# A nanobody against L-rhamnose mutarotase

How can a binder grip a surface that mixes charge with aromatic rings? This site on a bacterial L-rhamnose mutarotase spans helices and loops, where lysines and carboxylates lie among tyrosine, tryptophan and phenylalanine. A partner has to cover nonpolar surface without stranding polar groups that give up their water.

The target sequence is: MARVGFTMKIKPEYREEYLKIHENVDHPLIDEYRRLGVNNYAIYLAEDGTLFAFLECDDFEAYKKAVEGSPNQKAWGTKVYHMFDIKPDQPGGLVMLTEAFHMDQKTP

The starting nanobody is: QVQLVESGGGLVQPGGRLRLSCAASGFLSDFFYIQWYRQSPGTERELVAAIYIGNDITDYGDSVKGRFTISRDNAKTTVYLEMNSLKPEDTATYYCSAALFFSSYWGRGTQVTVSS

A model of the two together, with the target as the first chain:
């Protein structure tokens, strides 16, 4: 299980809408992510529209390839894709981060 | 595999009109959006217009708002860019792009030249 961090960016005027829509993410999409081995997926939103995303996944490139043809990803993306400032398919739209620190879970 | 073919470019006088077409080899429903970009020599590509598939939200670059309109046909295989009130600064190669979430397909481009 690899830890993955990356950024994306939405236009700041969409901050409230973005948070609202993520209160009820499509269940079929979440189930698909779990079947693809994605765990602990969290997204944090800054005031300037920057998204900081973290997840655990065995093969992030395989995950990305699998969801690009997915009807569930298409249905979700239809709701949010217009909010992105630089689109994730373009250079600079999804920026991979280097892990600087990870604190292990306390062992009993 | 999707192929995109742009057409409709050419030479027009200032104030003129053109309609660009982006024909896909399949249905557009597999994509999140279709975009038109343009690029002049020595500059970076500039977003011109986008149409988001499924909800038909449109977006435009500031320099073309009110003059250009993006749309798609009922057969859902072709996206159009209606260009009105053309100016010399609209001279560029125009590229069509069809996006999946993490990747995209690009056409080869069509030249638009606005000159008196």
């Amino acid at each position: 299980m690899a830890r993955v961090g990356f950024t994306m960016k939405i236009k700041p005027e969409y901050r409230e809408e973005y948070l609202k829509i993520h209160e009820n993410v499509d269940h079929p999409l979440i189930d698909e992510y779990r079947r693809l081995g994605v765990n602990n997926y969290a997204i944090y939103l800054a005031e300037d529209g920057t998204l900081f995303a973290f997840l655990e996944c065995d093969d992030f490139e395989a995950y990305k390839k699998a969801v690009e043809g997915s009807p569930n990803q298409k249905a979700w993306g239809t709701k949010v894709y217009h909010m992105f400032d630089i689109k994730p398919d373009q250079p600079g739209g999804l920026v991979m981060l280097t892990e600087a620190f990870h604190m292990d879970q306390k062992t009993p | 595999q999707v192929q995109l073919v742009e057409s409709g470019g050419g030479l027009v006088q200032p104030g003129g009109r053109l309609r660009l077409s982006c024909a896909a080899s399949g249905f557009l429903s597999d994509f999140f959006y279709i975009q038109w970009y343009r690029q002049s020599p020595g500059t970076e590509r500039e977003l011109v217009a986008a149409i988001y598939i499924g909800n038909d939200i449109t977006d435009y670059g500031d320099s073309v708002k009110g003059r250009f309109t993006i749309s798609r046909d009922n057969a859902k295989t072709t996206v159009y860019l209606e260009m009105n009130s053309l100016k010399p600064e609209d001279t560029a190669t125009y590229y069509c792009s069809a996006a999946l979430f993490f990747s995209s397909y690009w056409g080869r481009g069509t030249q638009v030249t606005v000159s008196s």

All structures and binding outcomes here are predictions from modelled interfaces, not measurements. Residues are numbered sequentially along each chain, without an antibody numbering scheme. Each round mutates the best design so far, called the parent.

## CDR1 and CDR3 along the helices and loop

Would the variant carrying p.Tyr33Trp and p.Ser104Phe bind the target less well than the parent? Yes, far less well, by prediction. In the parent, Tyr33 in CDR1 and Ser104 in CDR3 both hydrogen-bond to target Asp89, and Tyr33 also rests against target Tyr81 and Lys87. The variant has no reliable pose. Trading both hydroxyls for larger ring systems may leave the carboxylate poorly partnered, though neither mutation can be blamed alone.

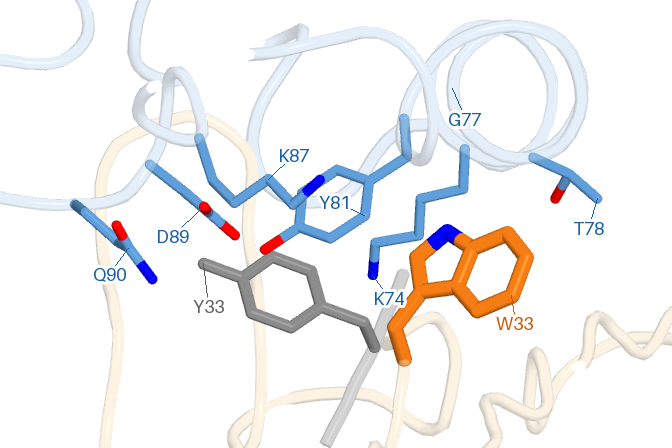
Position 33 in p.Tyr33Trp near target Tyr81, Lys87 and Asp89, with the old side chain gray, the new one orange and target residues blue. Each close-up shows one of several predicted models, with close polar atoms joined by dashes; the text follows the consensus of the predictions, so the two can differ.

What does p.Phe101Trp do to predicted binding? It improves it. This CDR3 residue keeps its contacts with target Tyr81, Phe84 and Asp89. It gives up target Pro88 but reaches Gln73, Gly77 and Val80, and adds a backbone hydrogen bond to Glu68. The larger indole probably fills the space along the helix better, outweighing a lost backbone bond from binder Phe31 to target Lys74. This variant becomes the parent.

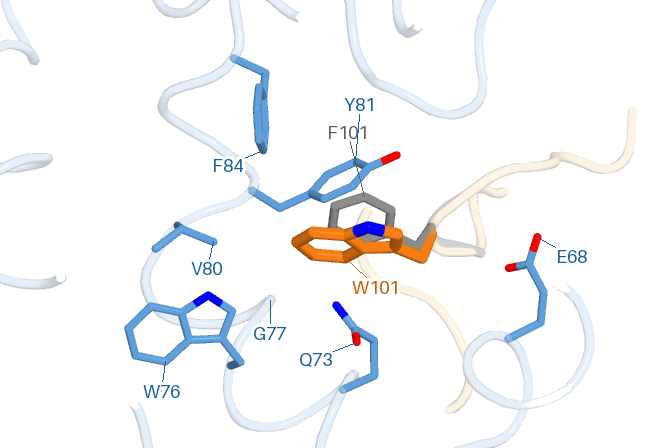
The p.Phe101Trp site among target Gln73, Gly77, Val80, Tyr81 and Phe84.

Is the p.Leu100Tyr variant a stronger binder than the parent? No, it is predicted to be weaker. Binder Leu100 lies against target Glu68 while its backbone hydrogen-bonds to target Tyr81. With tyrosine the pose becomes uncertain, so new contacts cannot be read; a rigid ring may fit poorly here.

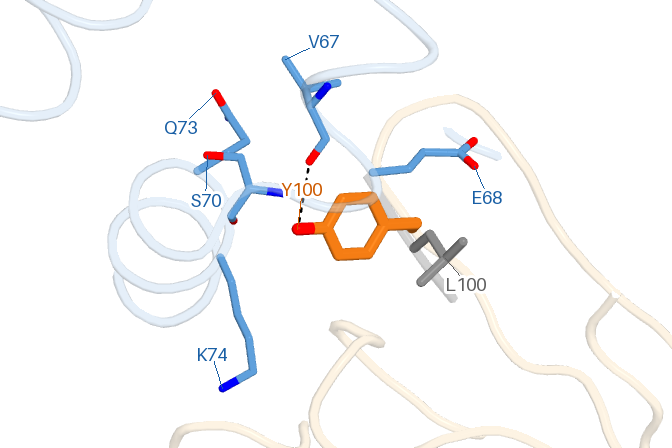
The p.Leu100Tyr site beside target Glu68, Gln73 and Lys74.

## The Lys74 edge, CDR2 and the neighboring CDR3 loop

Would you expect p.Asp30Asn with p.Gly54Glu to help this binder engage the target? No, the pair should hinder engagement. Binder residue 30 only grazes target Lys74, before and after. In CDR2, Gly54 hardly reaches target Thr78, whereas Glu54 forms a salt bridge with Lys74. However, binder Tyr52 stops packing against target Lys87. An exposed salt bridge may be worth too little to offset that loss, and the parent stays.

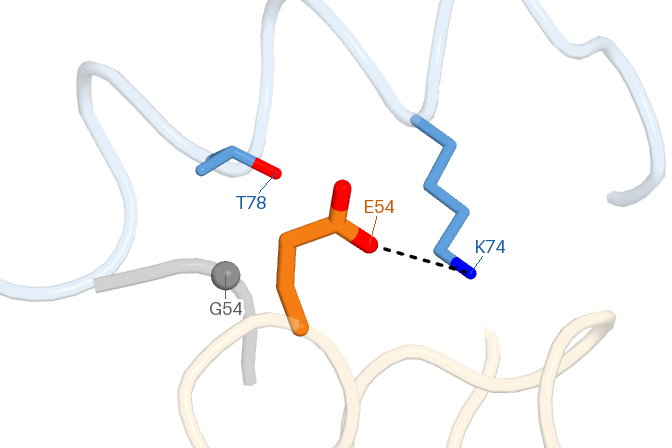
The p.Gly54Glu site near target Lys74 and Thr78.

Would the p.Leu100Gly variant bind less well than the parent? Yes, the prediction is weaker binding. Glycine removes the side chain that meets target Glu68, and no dependable pose emerges. Lost packing and a looser CDR3 backbone are both plausible causes.

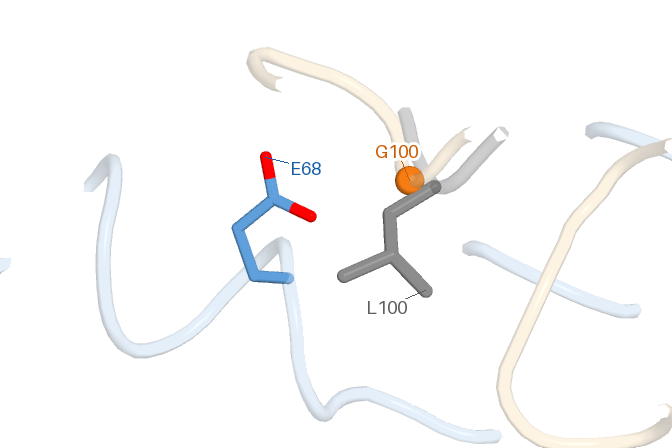
The p.Leu100Gly site next to target Glu68.

How do p.Asp30Pro and p.Ala99Leu together affect predicted binding? They impair it severely. The parent's Asp30 scarcely meets target Lys74, while its Ala99 sits against target Asp89. The variant cannot be placed with confidence. Leucine could crowd Asp89, or proline could distort CDR1; this round cannot separate the two.

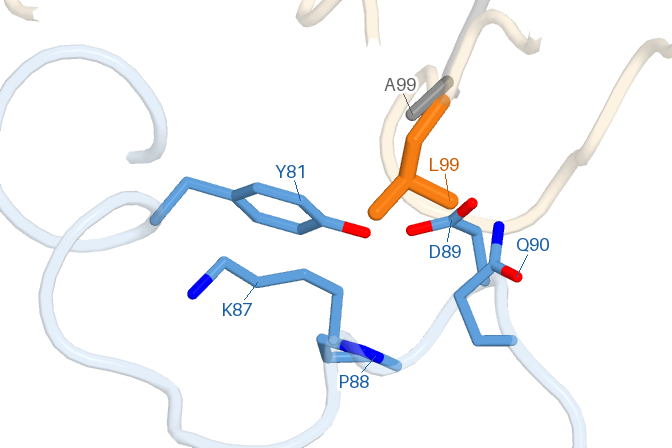
The p.Ala99Leu site near target Tyr81, Lys87 and Asp89, with the variant laid onto the parent's pose.

Is the variant with p.Tyr52Trp and p.Gly54Arg a stronger binder than the parent? No, it is modelled as much weaker. Binder Tyr52 packs against target His82 and Lys87 and hydrogen-bonds to that lysine, while Gly54 just brushes target Thr78. Tryptophan lacks the hydroxyl, and arginine brings positive charge toward target Lys74. Either could matter, but no trustworthy pose is available to tell.

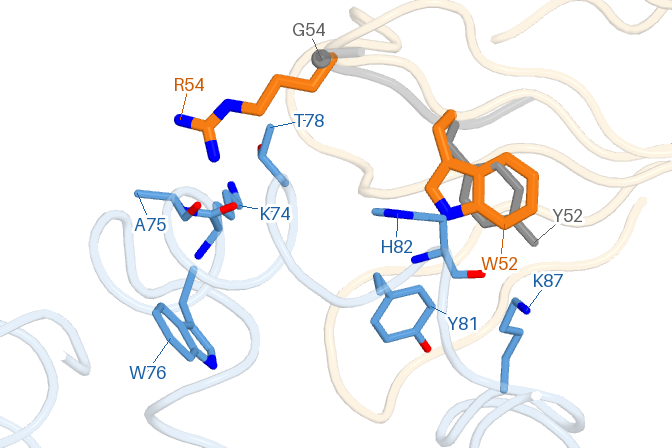
The p.Tyr52Trp and p.Gly54Arg sites near target Lys74, Thr78, His82 and Lys87, with the variant laid onto the parent's pose.

Would you expect p.Leu100Phe to help engagement? No, it should hinder it. Leucine's contacts with target Glu68 and Tyr81 give way to an uncertain pose, as with tyrosine. Since phenylalanine has no hydroxyl, the ring itself is the likelier problem.

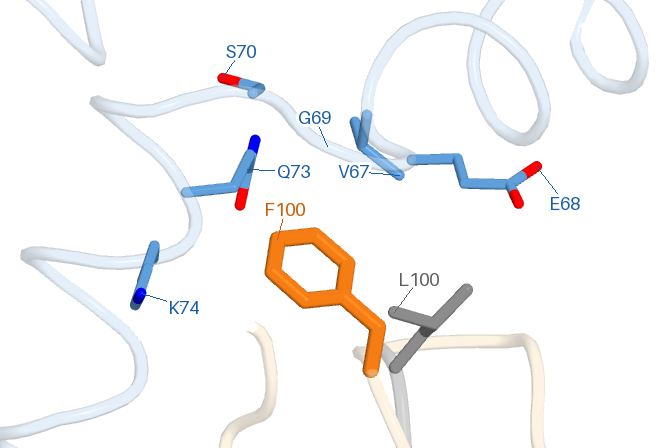
The p.Leu100Phe site beside target Val67, Glu68 and Gln73.

## Around Lys87 and Asp89

Would the p.Ser104Asn variant bind less well than the parent? No, it is predicted to bind about as well. Like serine, binder Asn104 touches and hydrogen-bonds to target Asp89, and it adds a bond to that residue's backbone. Either small polar side chain seems adequate, so the parent keeps its serine.

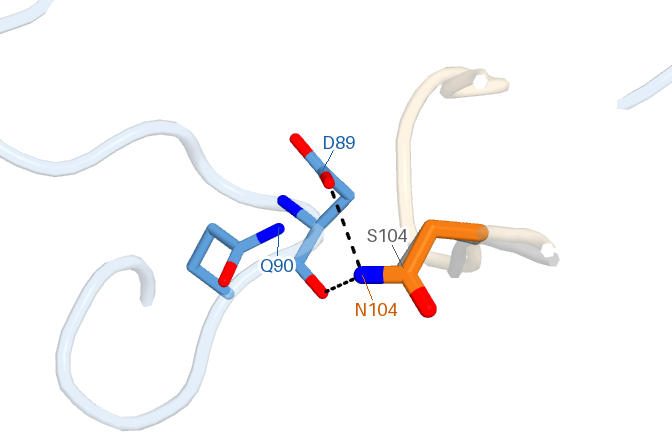
The p.Ser104Asn site beside target Asp89 and Gln90.

What is the predicted effect of p.Tyr52Leu on binding? It impairs it greatly. Leucine can offer neither the flat ring that lies against target His82 and Lys87 nor the hydroxyl available to bond with the lysine, and the model finds no convincing pose. Because this mutation comes alone, it points directly to the importance of binder Tyr52.

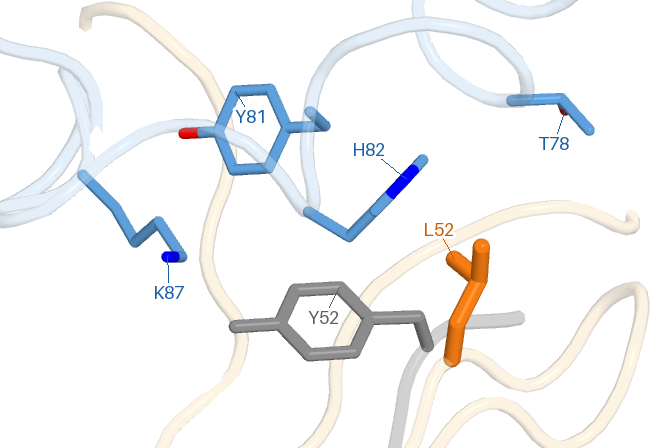
The p.Tyr52Leu site near target Tyr81, His82 and Lys87, with the variant laid onto the parent's pose.

Is the variant with p.Ile53Val and p.Ala99Thr a stronger binder than the parent? No, it is computed to be weaker. Binder residue 53 loses its faint contact with target Thr78. Thr99 keeps alanine's contact with target Asp89, adds a hydrogen bond to it and reaches Tyr81. Meanwhile binder Tyr33 loses its hold on Asp89, and binder Ile57 leaves target His82. Threonine may simply displace an established partner, although the valine could contribute.

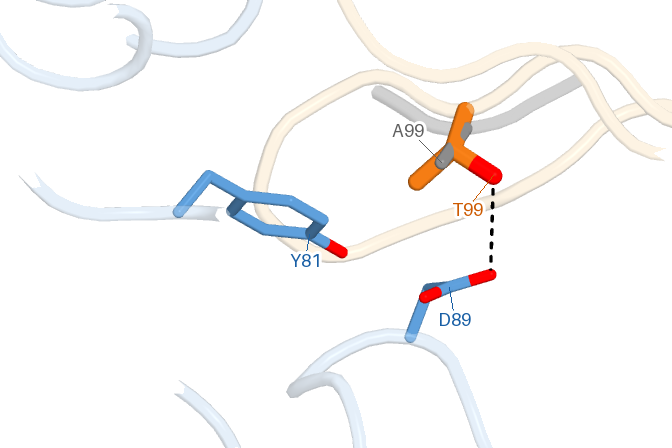
The p.Ala99Thr site beside target Tyr81 and Asp89.

Would you expect p.Ala99Gly with p.Leu100Met to help engagement? Yes, the pair should help greatly. Binder Gly99 hardly contacts target Asp89, and Met100 keeps the backbone bond to target Tyr81 without leucine's packing on Glu68. Elsewhere, binder Tyr33 gains a hydrogen bond to target Gln90, binder Gln35 gains one to target Lys87, and Phe31 regains its bond to target Lys74. Binder Trp101 loses its backbone bond to Tyr81, and Ser104 its packing on Asp89. Less bulk and more flexibility may let the surrounding polar groups settle. Both mutations pass into the new parent.

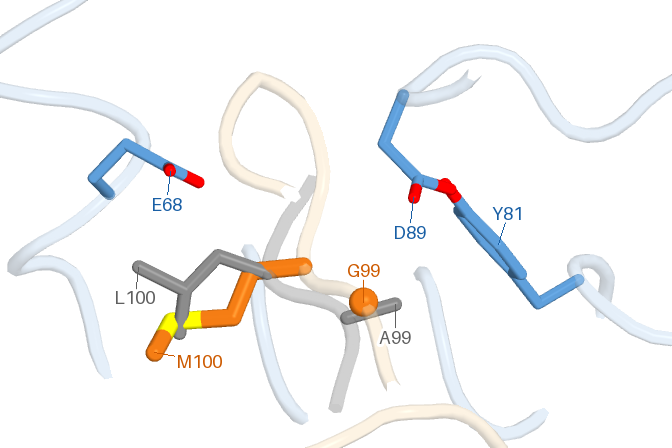
The p.Ala99Gly and p.Leu100Met sites near target Glu68, Tyr81 and Asp89.

## CDR1 and CDR3 on the helical face

Would the variant with p.Phe32Leu and p.Met100Leu bind less well than the parent? No, about as well, according to the prediction. Binder Leu32 covers target Lys74, Gly77 and Tyr81 as phenylalanine does, and Leu100 restores packing on target Glu68. Binder Trp101 trades its contact with target Val67 and its bond to Glu68 for packing on Gln73, while Phe31 loses its bond to Lys74. The result hints that Gly99 matters more than Met100, though the change at 32 clouds the comparison. The parent is unchanged.

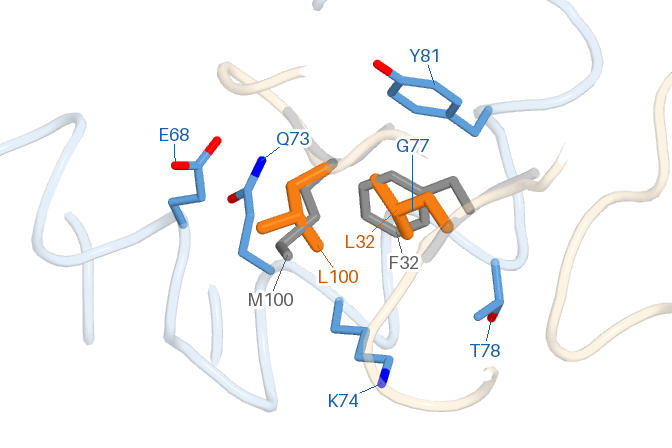
The p.Phe32Leu and p.Met100Leu sites near target Glu68, Lys74, Gly77 and Tyr81.

And what does p.Phe32Asn do to predicted binding? It improves it. Of phenylalanine's contacts with target Lys74, Gly77 and Tyr81, asparagine keeps only Tyr81. Binder Ser29 also loses its backbone bond to Lys74, and binder Trp101 and Phe102 leave target Val67. Yet Trp101 now packs against target Gln73 and Trp76, so a smaller, polar neighbor may let the indole seat better. Asn32 is carried forward.

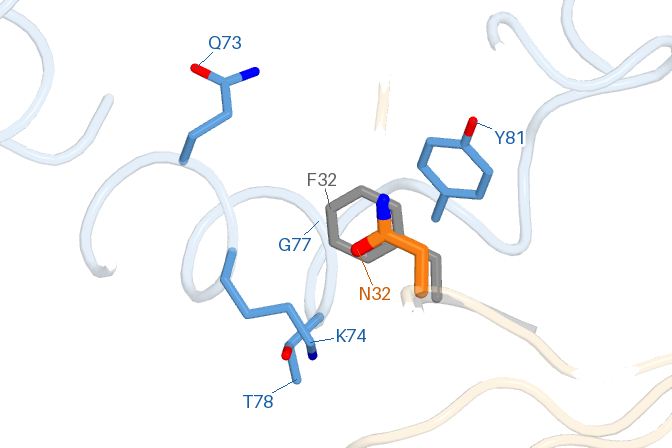
The p.Phe32Asn site beside target Lys74, Gly77 and Tyr81.

Is the p.Met100Gly variant a stronger binder than the parent? No, the model makes it weaker. In this parent Met100 does pack against target Glu68; glycine keeps only the backbone bond to target Tyr81. Binder Phe102 regains target Val67, but Trp101 loses its packing on target Trp76 and its bond to the Gln73 backbone, and framework Tyr37 loses a bond to target Gln90. A side chain at 100 probably helps brace the loop.

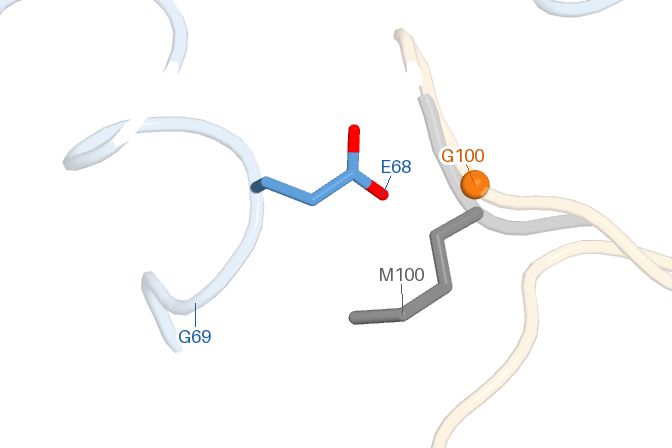
The p.Met100Gly site next to target Glu68 and Gly69.

Would you expect p.Phe102Gln to help engagement? No, it should hinder it. Binder Phe102 packs against target Lys64, Glu68 and Leu94. Glutamine swaps Leu94 for Val67 and loses the backbone bond to Glu68. Binder Asn32 gains a bond to the target Lys74 backbone, but Tyr37, Met100 and Trp101 lose bonds to target Gln90, Tyr81 and Glu68, respectively. The nonpolar ring seems to hold this stretch of CDR3 in place, and it is retained.

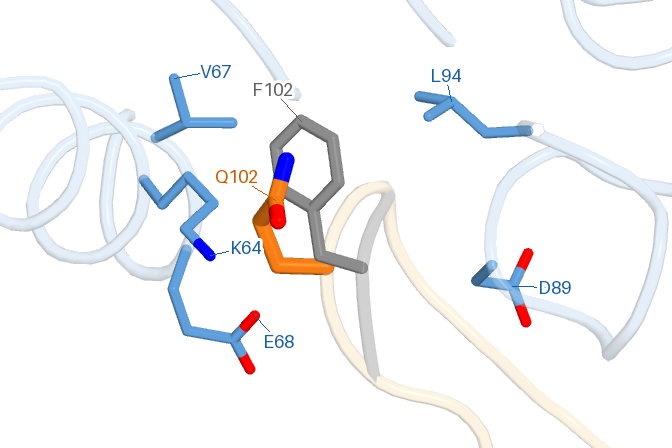
The p.Phe102Gln site among target Lys64, Val67, Glu68 and Leu94.

## The whole interface

The best design carries p.Phe32Asn, p.Ala99Gly, p.Leu100Met and p.Phe101Trp. It is predicted to bind far better than the starting nanobody, with a confidently modelled interface.

Its sequence is: QVQLVESGGGLVQPGGRLRLSCAASGFLSDFNYIQWYRQSPGTERELVAAIYIGNDITDYGDSVKGRFTISRDNAKTTVYLEMNSLKPEDTATYYCSAGMWFSSYWGRGTQVTVSS

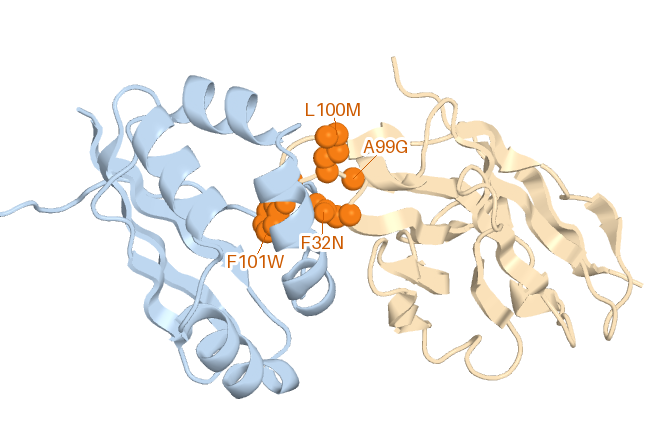
The final complex, with the target pale blue, the binder pale orange and side chains that differ from the start shown as orange spheres.

What does this target want from a binder? The predictions favor an aromatic center in CDR3: tryptophan at 101 against target Gln73, Trp76, Val80, Tyr81 and Phe84, and phenylalanine at 102 against target Lys64 and Leu94. Beside these, they favor methionine or leucine at 100, glycine at 99 in the combinations tried, and asparagine over phenylalanine at 32.

Around that center, the favored design supplies polar partners. Binder Tyr52 and Gln35 bond to target Lys87, Tyr33 and Ser104 to Asp89, Tyr33 and Tyr37 to Gln90, and Ser103 to Glu68, while Asp59 pairs with target Lys11. Asparagine also serves at 104.

The predictions disfavor rings or glycine at 100, glutamine at 102 and replacing Tyr52. Added bulk at 33, 99 or 104 and charge at 54 are also suspect, though each is tried only alongside another mutation. A new hydrogen bond or salt bridge is not enough in these models when it comes at the expense of established contacts.